# Nanobody variants against a B30.2/SPRY domain

Our target is a B30.2/SPRY domain-containing protein from Euteleosteomorpha.

Target sequence: MLMLHRTGNKQSRDERKEITAELNREFRAGQYKSSLLSVLQLEEIAEMKEKLPKMVARVELRRVQSYAVDVTLDPDTANVYLVLSDDGKQVHDTYVEKNLPYNSERFYYTAAVLGKESFSSGRFYFEVQVEGKSEWTLGVARESINRRQDITPSPADGFWTVGLGNGNKYKAGPDVALSLQSAPKKVGVFVDYEDGLVSFYDVDTAAHIYSFTGCSFTEKLYPYFSPGLEDDGLNSAPLIITPIN

Starting nanobody: ELQLVESGGGLVQAGGSLTVSCAASGRTSRIFVMGWSRQAPGKERELVAGITKYGRTDYADSVKGRFTISRDNAKNTLYLQMNSLKPEDTAMYYCAAGYGRPHYGNFASRLDYWGQGTQVTVSG

Every structure and outcome we discuss comes from computational prediction of the interface, and none is measured.

## CDR3 and the flanking salt bridges

We begin with Tyr104→Lys in the nanobody's CDR3, numbering sequentially along each chain. Tyr104 rests against the target's Tyr102 and Tyr108, and its backbone hydrogen-bonds to target Glu97. The variant loses predicted affinity. It has no reliable pose to explain why, and the starting design remains our template, the best so far.

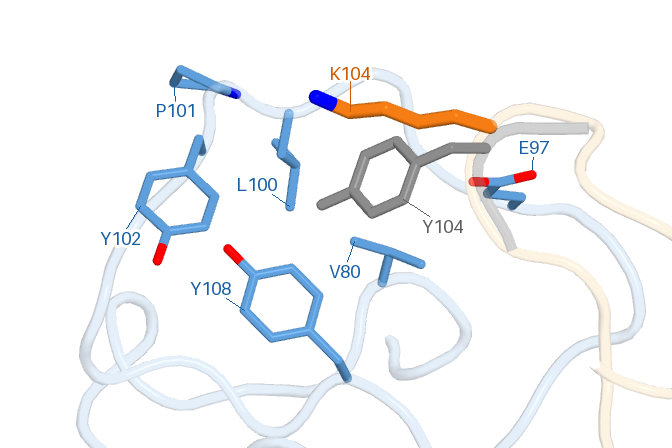
Tyr104→Lys near target Glu97, Tyr102 and Tyr108, with the old side chain gray, the new one orange and target residues blue. Here and below, any dashes link polar atoms that lie close in one sampled model; the text counts only contacts that most of the models share.

The next step combines Pro102→Ala, His103→Asn and Tyr104→Trp. The proline's backbone bonds to target Tyr81, the histidine lies against target Tyr81, Tyr108 and Tyr109, and the tyrosine sits as before. The predicted outcome for engagement is a large loss. No convincing pose emerges, and we cannot blame any single mutation.

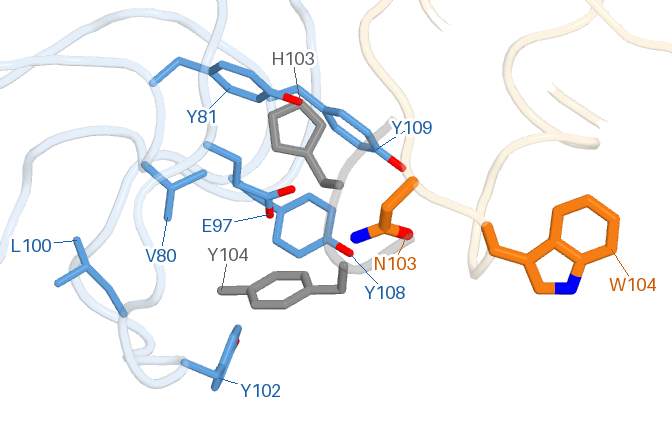
Tyr104→Trp and His103→Asn, laid onto the template's pose, near target Tyr81, Tyr102, Tyr108 and Tyr109.

Now take Arg30→Tyr in CDR1 with Arg101→Tyr and Arg110→His in CDR3. Each arginine forms salt bridges with the target: Arg30 with Glu135 and Asp231, Arg101 with Asp93, and Arg110 with Asp150. The modelled interaction suffers badly, and the placement becomes uncertain. Removing three positive charges that face acidic residues is a plausible cause.

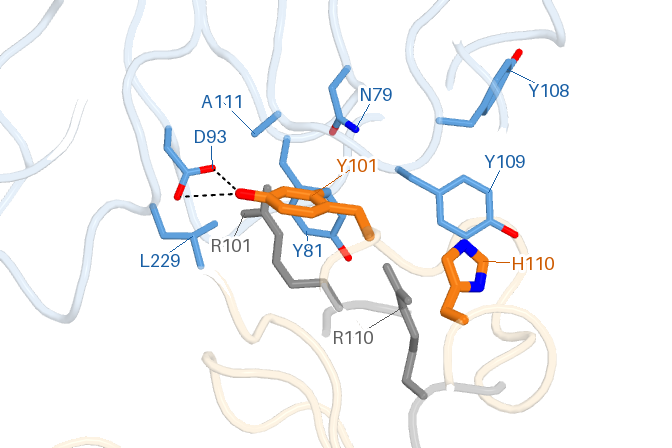
Arg101→Tyr and Arg110→His, with target Tyr81, Asp93 and Tyr109.

Asn106→Asp changes a CDR3 residue that has no lasting contact with the target. Here we gain predicted affinity, and Asp106 enters the template. The aspartate has no steady partner either, so the contacts do not explain the gain.

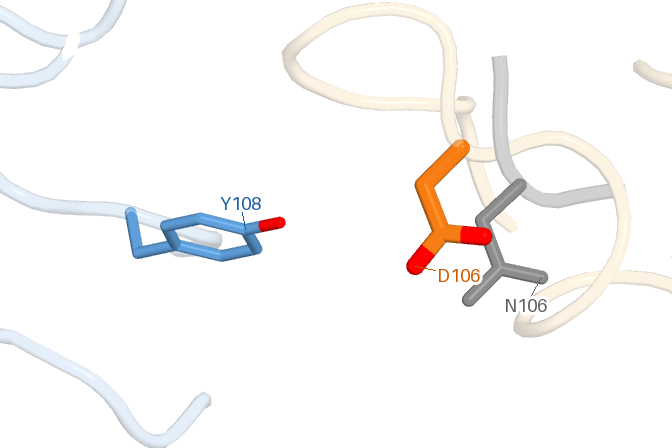
Asn106→Asp, with target Tyr108.

Next comes Tyr104→Gly. In this template, the ring touches target Val80, Tyr102 and Tyr108. The outcome for predicted engagement is essentially no change, and we keep the tyrosine. Glycine preserves the backbone bond to target Glu97. Elsewhere, the nanobody's Arg30 and Arg101 gain contacts while His103 loses some. The ring thus seems dispensable here, perhaps because these shifts compensate.

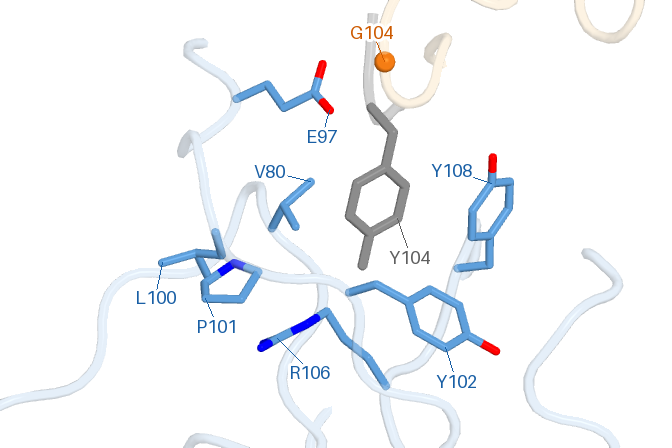
Tyr104→Gly, with target Val80, Glu97, Tyr102 and Tyr108.

## CDR2 and the acidic loop

In CDR2, Tyr54→Arg replaces a residue that leans on target Tyr95 and hydrogen-bonds to target Glu230 and Asp232. The predicted interaction suffers. Yet arginine still touches that tyrosine and forms salt bridges with both acids, while the nanobody's His103 loses its bond to target Asn79. Perhaps a rigid ring fits here better than a flexible chain, however well the charges match.

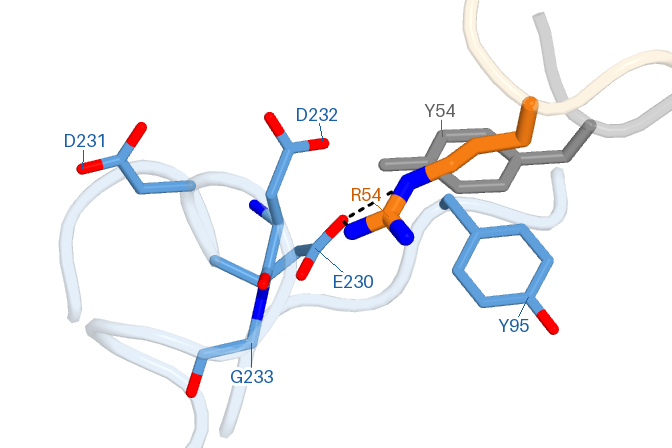
Tyr54→Arg, with target Tyr95, Glu230 and Asp232.

## CDR3 and its neighbours among the target's tyrosines

Consider Arg101→Leu. The arginine lies against target Tyr81, pairs with target Asp93 and hydrogen-bonds to the backbone of target Thr94. Predicted affinity falls sharply, with no dependable pose. Leucine can supply neither the charge nor the side-chain hydrogen bond, which probably accounts for the loss.

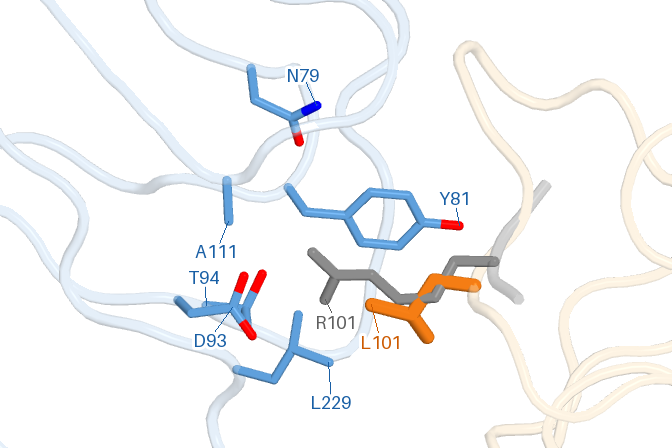
Arg101→Leu, laid onto the template's pose, near target Tyr81, Asp93 and Thr94.

With Asp106→Gly, we return to the aspartate that lacks a steady target partner. The computed outcome for engagement is a loss. Glycine finds no partner either; the nanobody's Arg30 gains a salt bridge to target Glu135, and its His103 lets go of target Asn79. Since aspartate outranks both asparagine and glycine, it may act indirectly, through charge or loop shape.

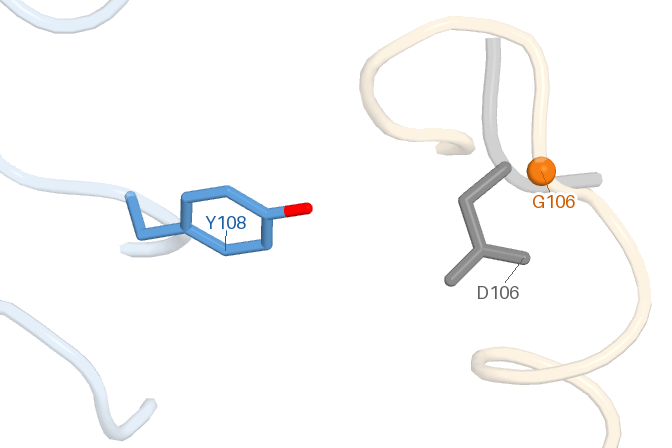
Asp106→Gly, with target Tyr108.

Pro102→Glu alters the residue whose backbone bonds to target Tyr81. The modelled interaction suffers severely, and the nanobody cannot be placed with confidence. Although the bond uses the backbone, proline's ring may be what holds that backbone in position.

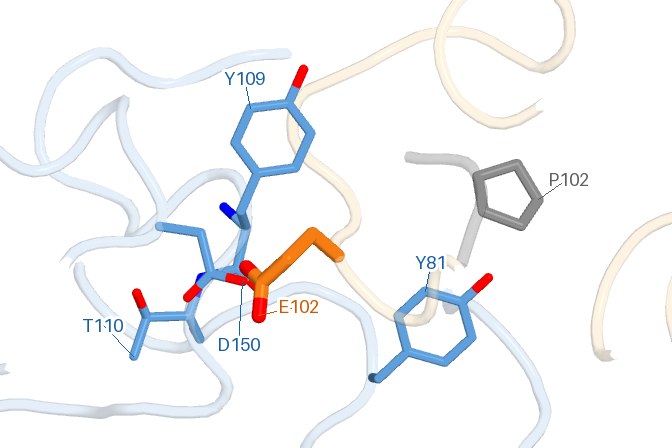
Pro102→Glu, laid onto the template's pose, near target Tyr81, Tyr109 and Asp150.

This step joins Arg56→Lys in CDR2 with His103→Phe and Tyr104→Lys. Arg56 pairs with target Glu97. His103 touches target Tyr81, Tyr108 and Tyr109, and bonds to the target's Asn79 and Tyr108 backbone. Tyr104 meets target Val80, Glu97, Tyr102 and Tyr108. The variant gains predicted affinity, and all three mutations join the template.

Lys56 keeps the salt bridge. Phe103 gives up the hydrogen bonds and settles against target Val80, Tyr108 and Tyr109. Lys104 retains contact with target Glu97 and Tyr102 and adds a bond to the backbone of target Leu100. The nanobody's Asp106 now touches and bonds to target Tyr109, and its Arg30 pairs with target Glu135. We cannot divide the credit. Tyr104→Lys alone ranks below the starting design, so either its context matters or its companions outweigh its cost.

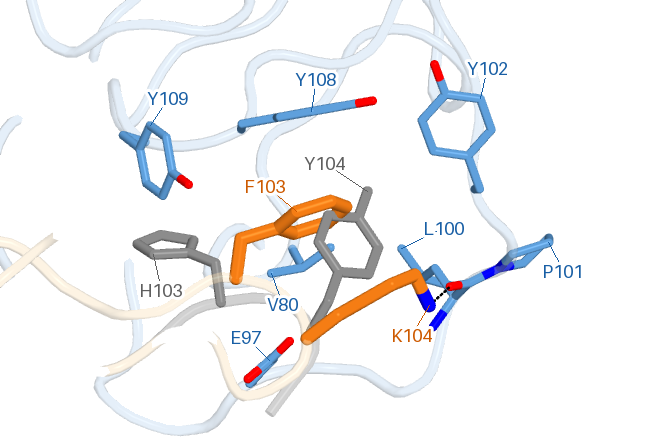
Tyr104→Lys and His103→Phe, with target Val80, Glu97, Leu100, Tyr108 and Tyr109.

On this template we try Arg101→Phe, where the arginine still engages target Tyr81, Asp93 and Thr94. The result for predicted engagement is a large loss, without a trustworthy pose. A ring could in principle stack on the tyrosine, but like leucine it lacks the polar groups this site seems to need.

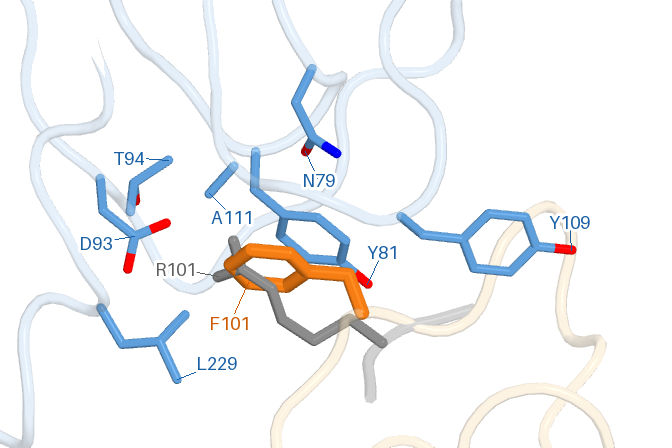
Arg101→Phe, with target Tyr81, Asp93 and Thr94.

Now we combine Phe32→Lys in CDR1 with Arg101→Trp and Asp106→Val. Phe32 rests on target Tyr81, Arg101 has the same partners as before, and Asp106 bonds to target Tyr109. The computed interaction suffers greatly, and the pose is unresolved. Losing the arginine could be enough, judging from its single mutations, but this step does not isolate it.

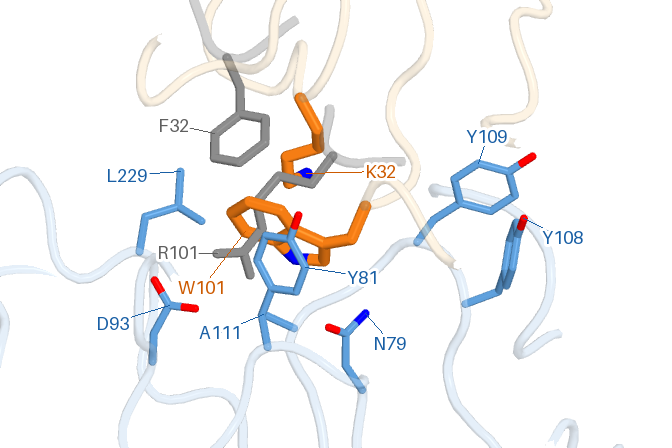
Arg101→Trp and Phe32→Lys, with target Tyr81, Asp93 and Tyr109.

Pro102→Tyr revisits the backbone bond to target Tyr81. Predicted affinity drops steeply, again with no reliable placement. An acidic and an aromatic replacement fare alike, which suggests that proline's constrained shape is what matters.

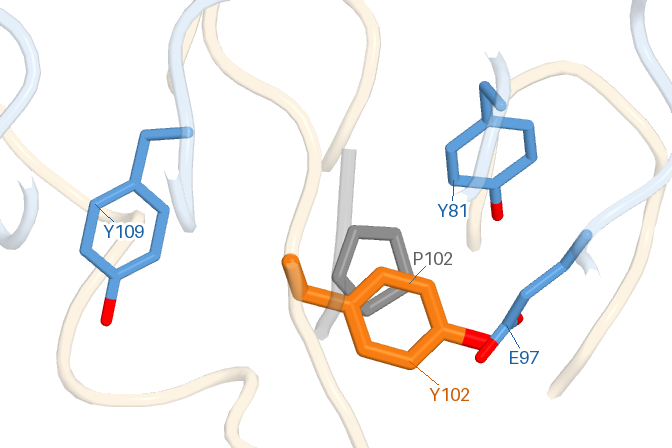
Pro102→Tyr, with target Tyr81, Glu97 and Tyr109.

Next door, Phe103→Ala changes the side chain lying against target Val80, Tyr108 and Tyr109. The outcome for modelled engagement is a large loss. Alanine touches both tyrosines but no longer reaches the valine. The nanobody also loses the bonds from its Pro102 to target Tyr81 and its Lys104 to target Leu100, though its Arg110 gains a salt bridge to target Asp150. A methyl group may be too small to seat the surrounding loop.

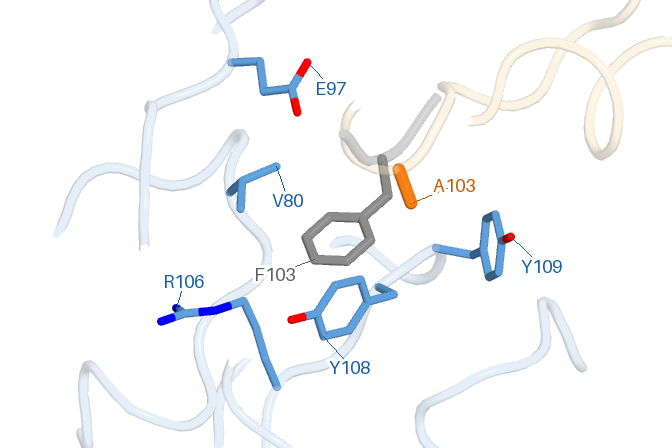
Phe103→Ala, with target Val80, Tyr108 and Tyr109.

Phe103→Val starts from the same ring against target Val80, Tyr108 and Tyr109. The predicted interaction benefits, and valine enters the template. It keeps all three partners, so the contacts alone do not explain its advantage. Its compact, branched shape may fill the space more comfortably.

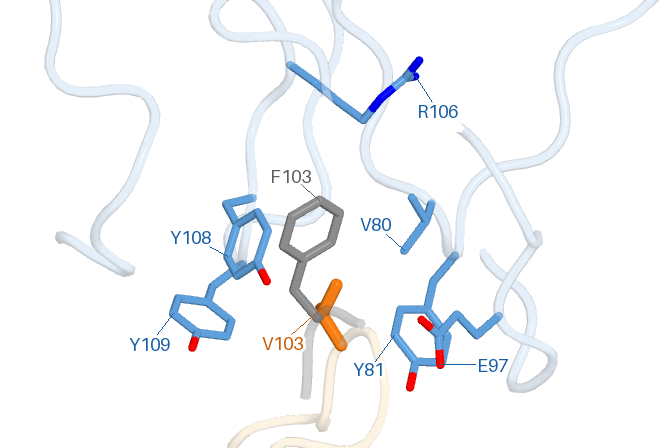
Phe103→Val, with target Val80, Tyr81, Tyr108 and Tyr109.

## The whole interface

Our best design carries Arg56→Lys, His103→Val, Tyr104→Lys and Asn106→Asp. It ranks far above the start in predicted binding, and its interface is modelled with confidence.

Final nanobody: ELQLVESGGGLVQAGGSLTVSCAASGRTSRIFVMGWSRQAPGKERELVAGITKYGKTDYADSVKGRFTISRDNAKNTLYLQMNSLKPEDTAMYYCAAGYGRPVKGDFASRLDYWGQGTQVTVSG

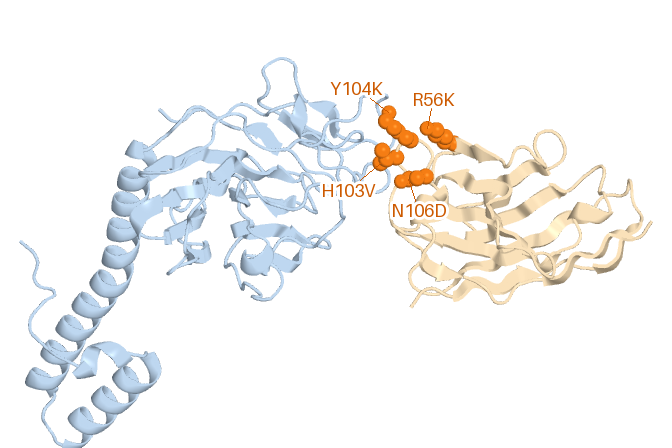
The final complex, with the target pale blue, the nanobody pale orange and side chains that differ from the start as orange spheres.

So what does this target want? In CDR3, the predictions favor arginine at 101 to engage target Tyr81, Asp93 and Thr94, and proline at 102. At 103 they favor a nonpolar side chain that reaches target Val80 as well as Tyr108 and Tyr109, with valine the best of those tried. Aspartate is preferred at 106, where it ends up bonding to target Tyr109. Position 104 offers a backbone bond to target Glu97, and its best side chain is less clear.

Around this core, the favored design keeps Tyr54 against target Tyr95 and Arg110 against target Tyr109, while its Arg30, Lys53 and Lys56 meet target acids. The predictions argue against replacing the nanobody's Arg101 or Pro102, shrinking 103 to alanine, putting glycine at 106, or trading Tyr54 for arginine just because acids lie nearby.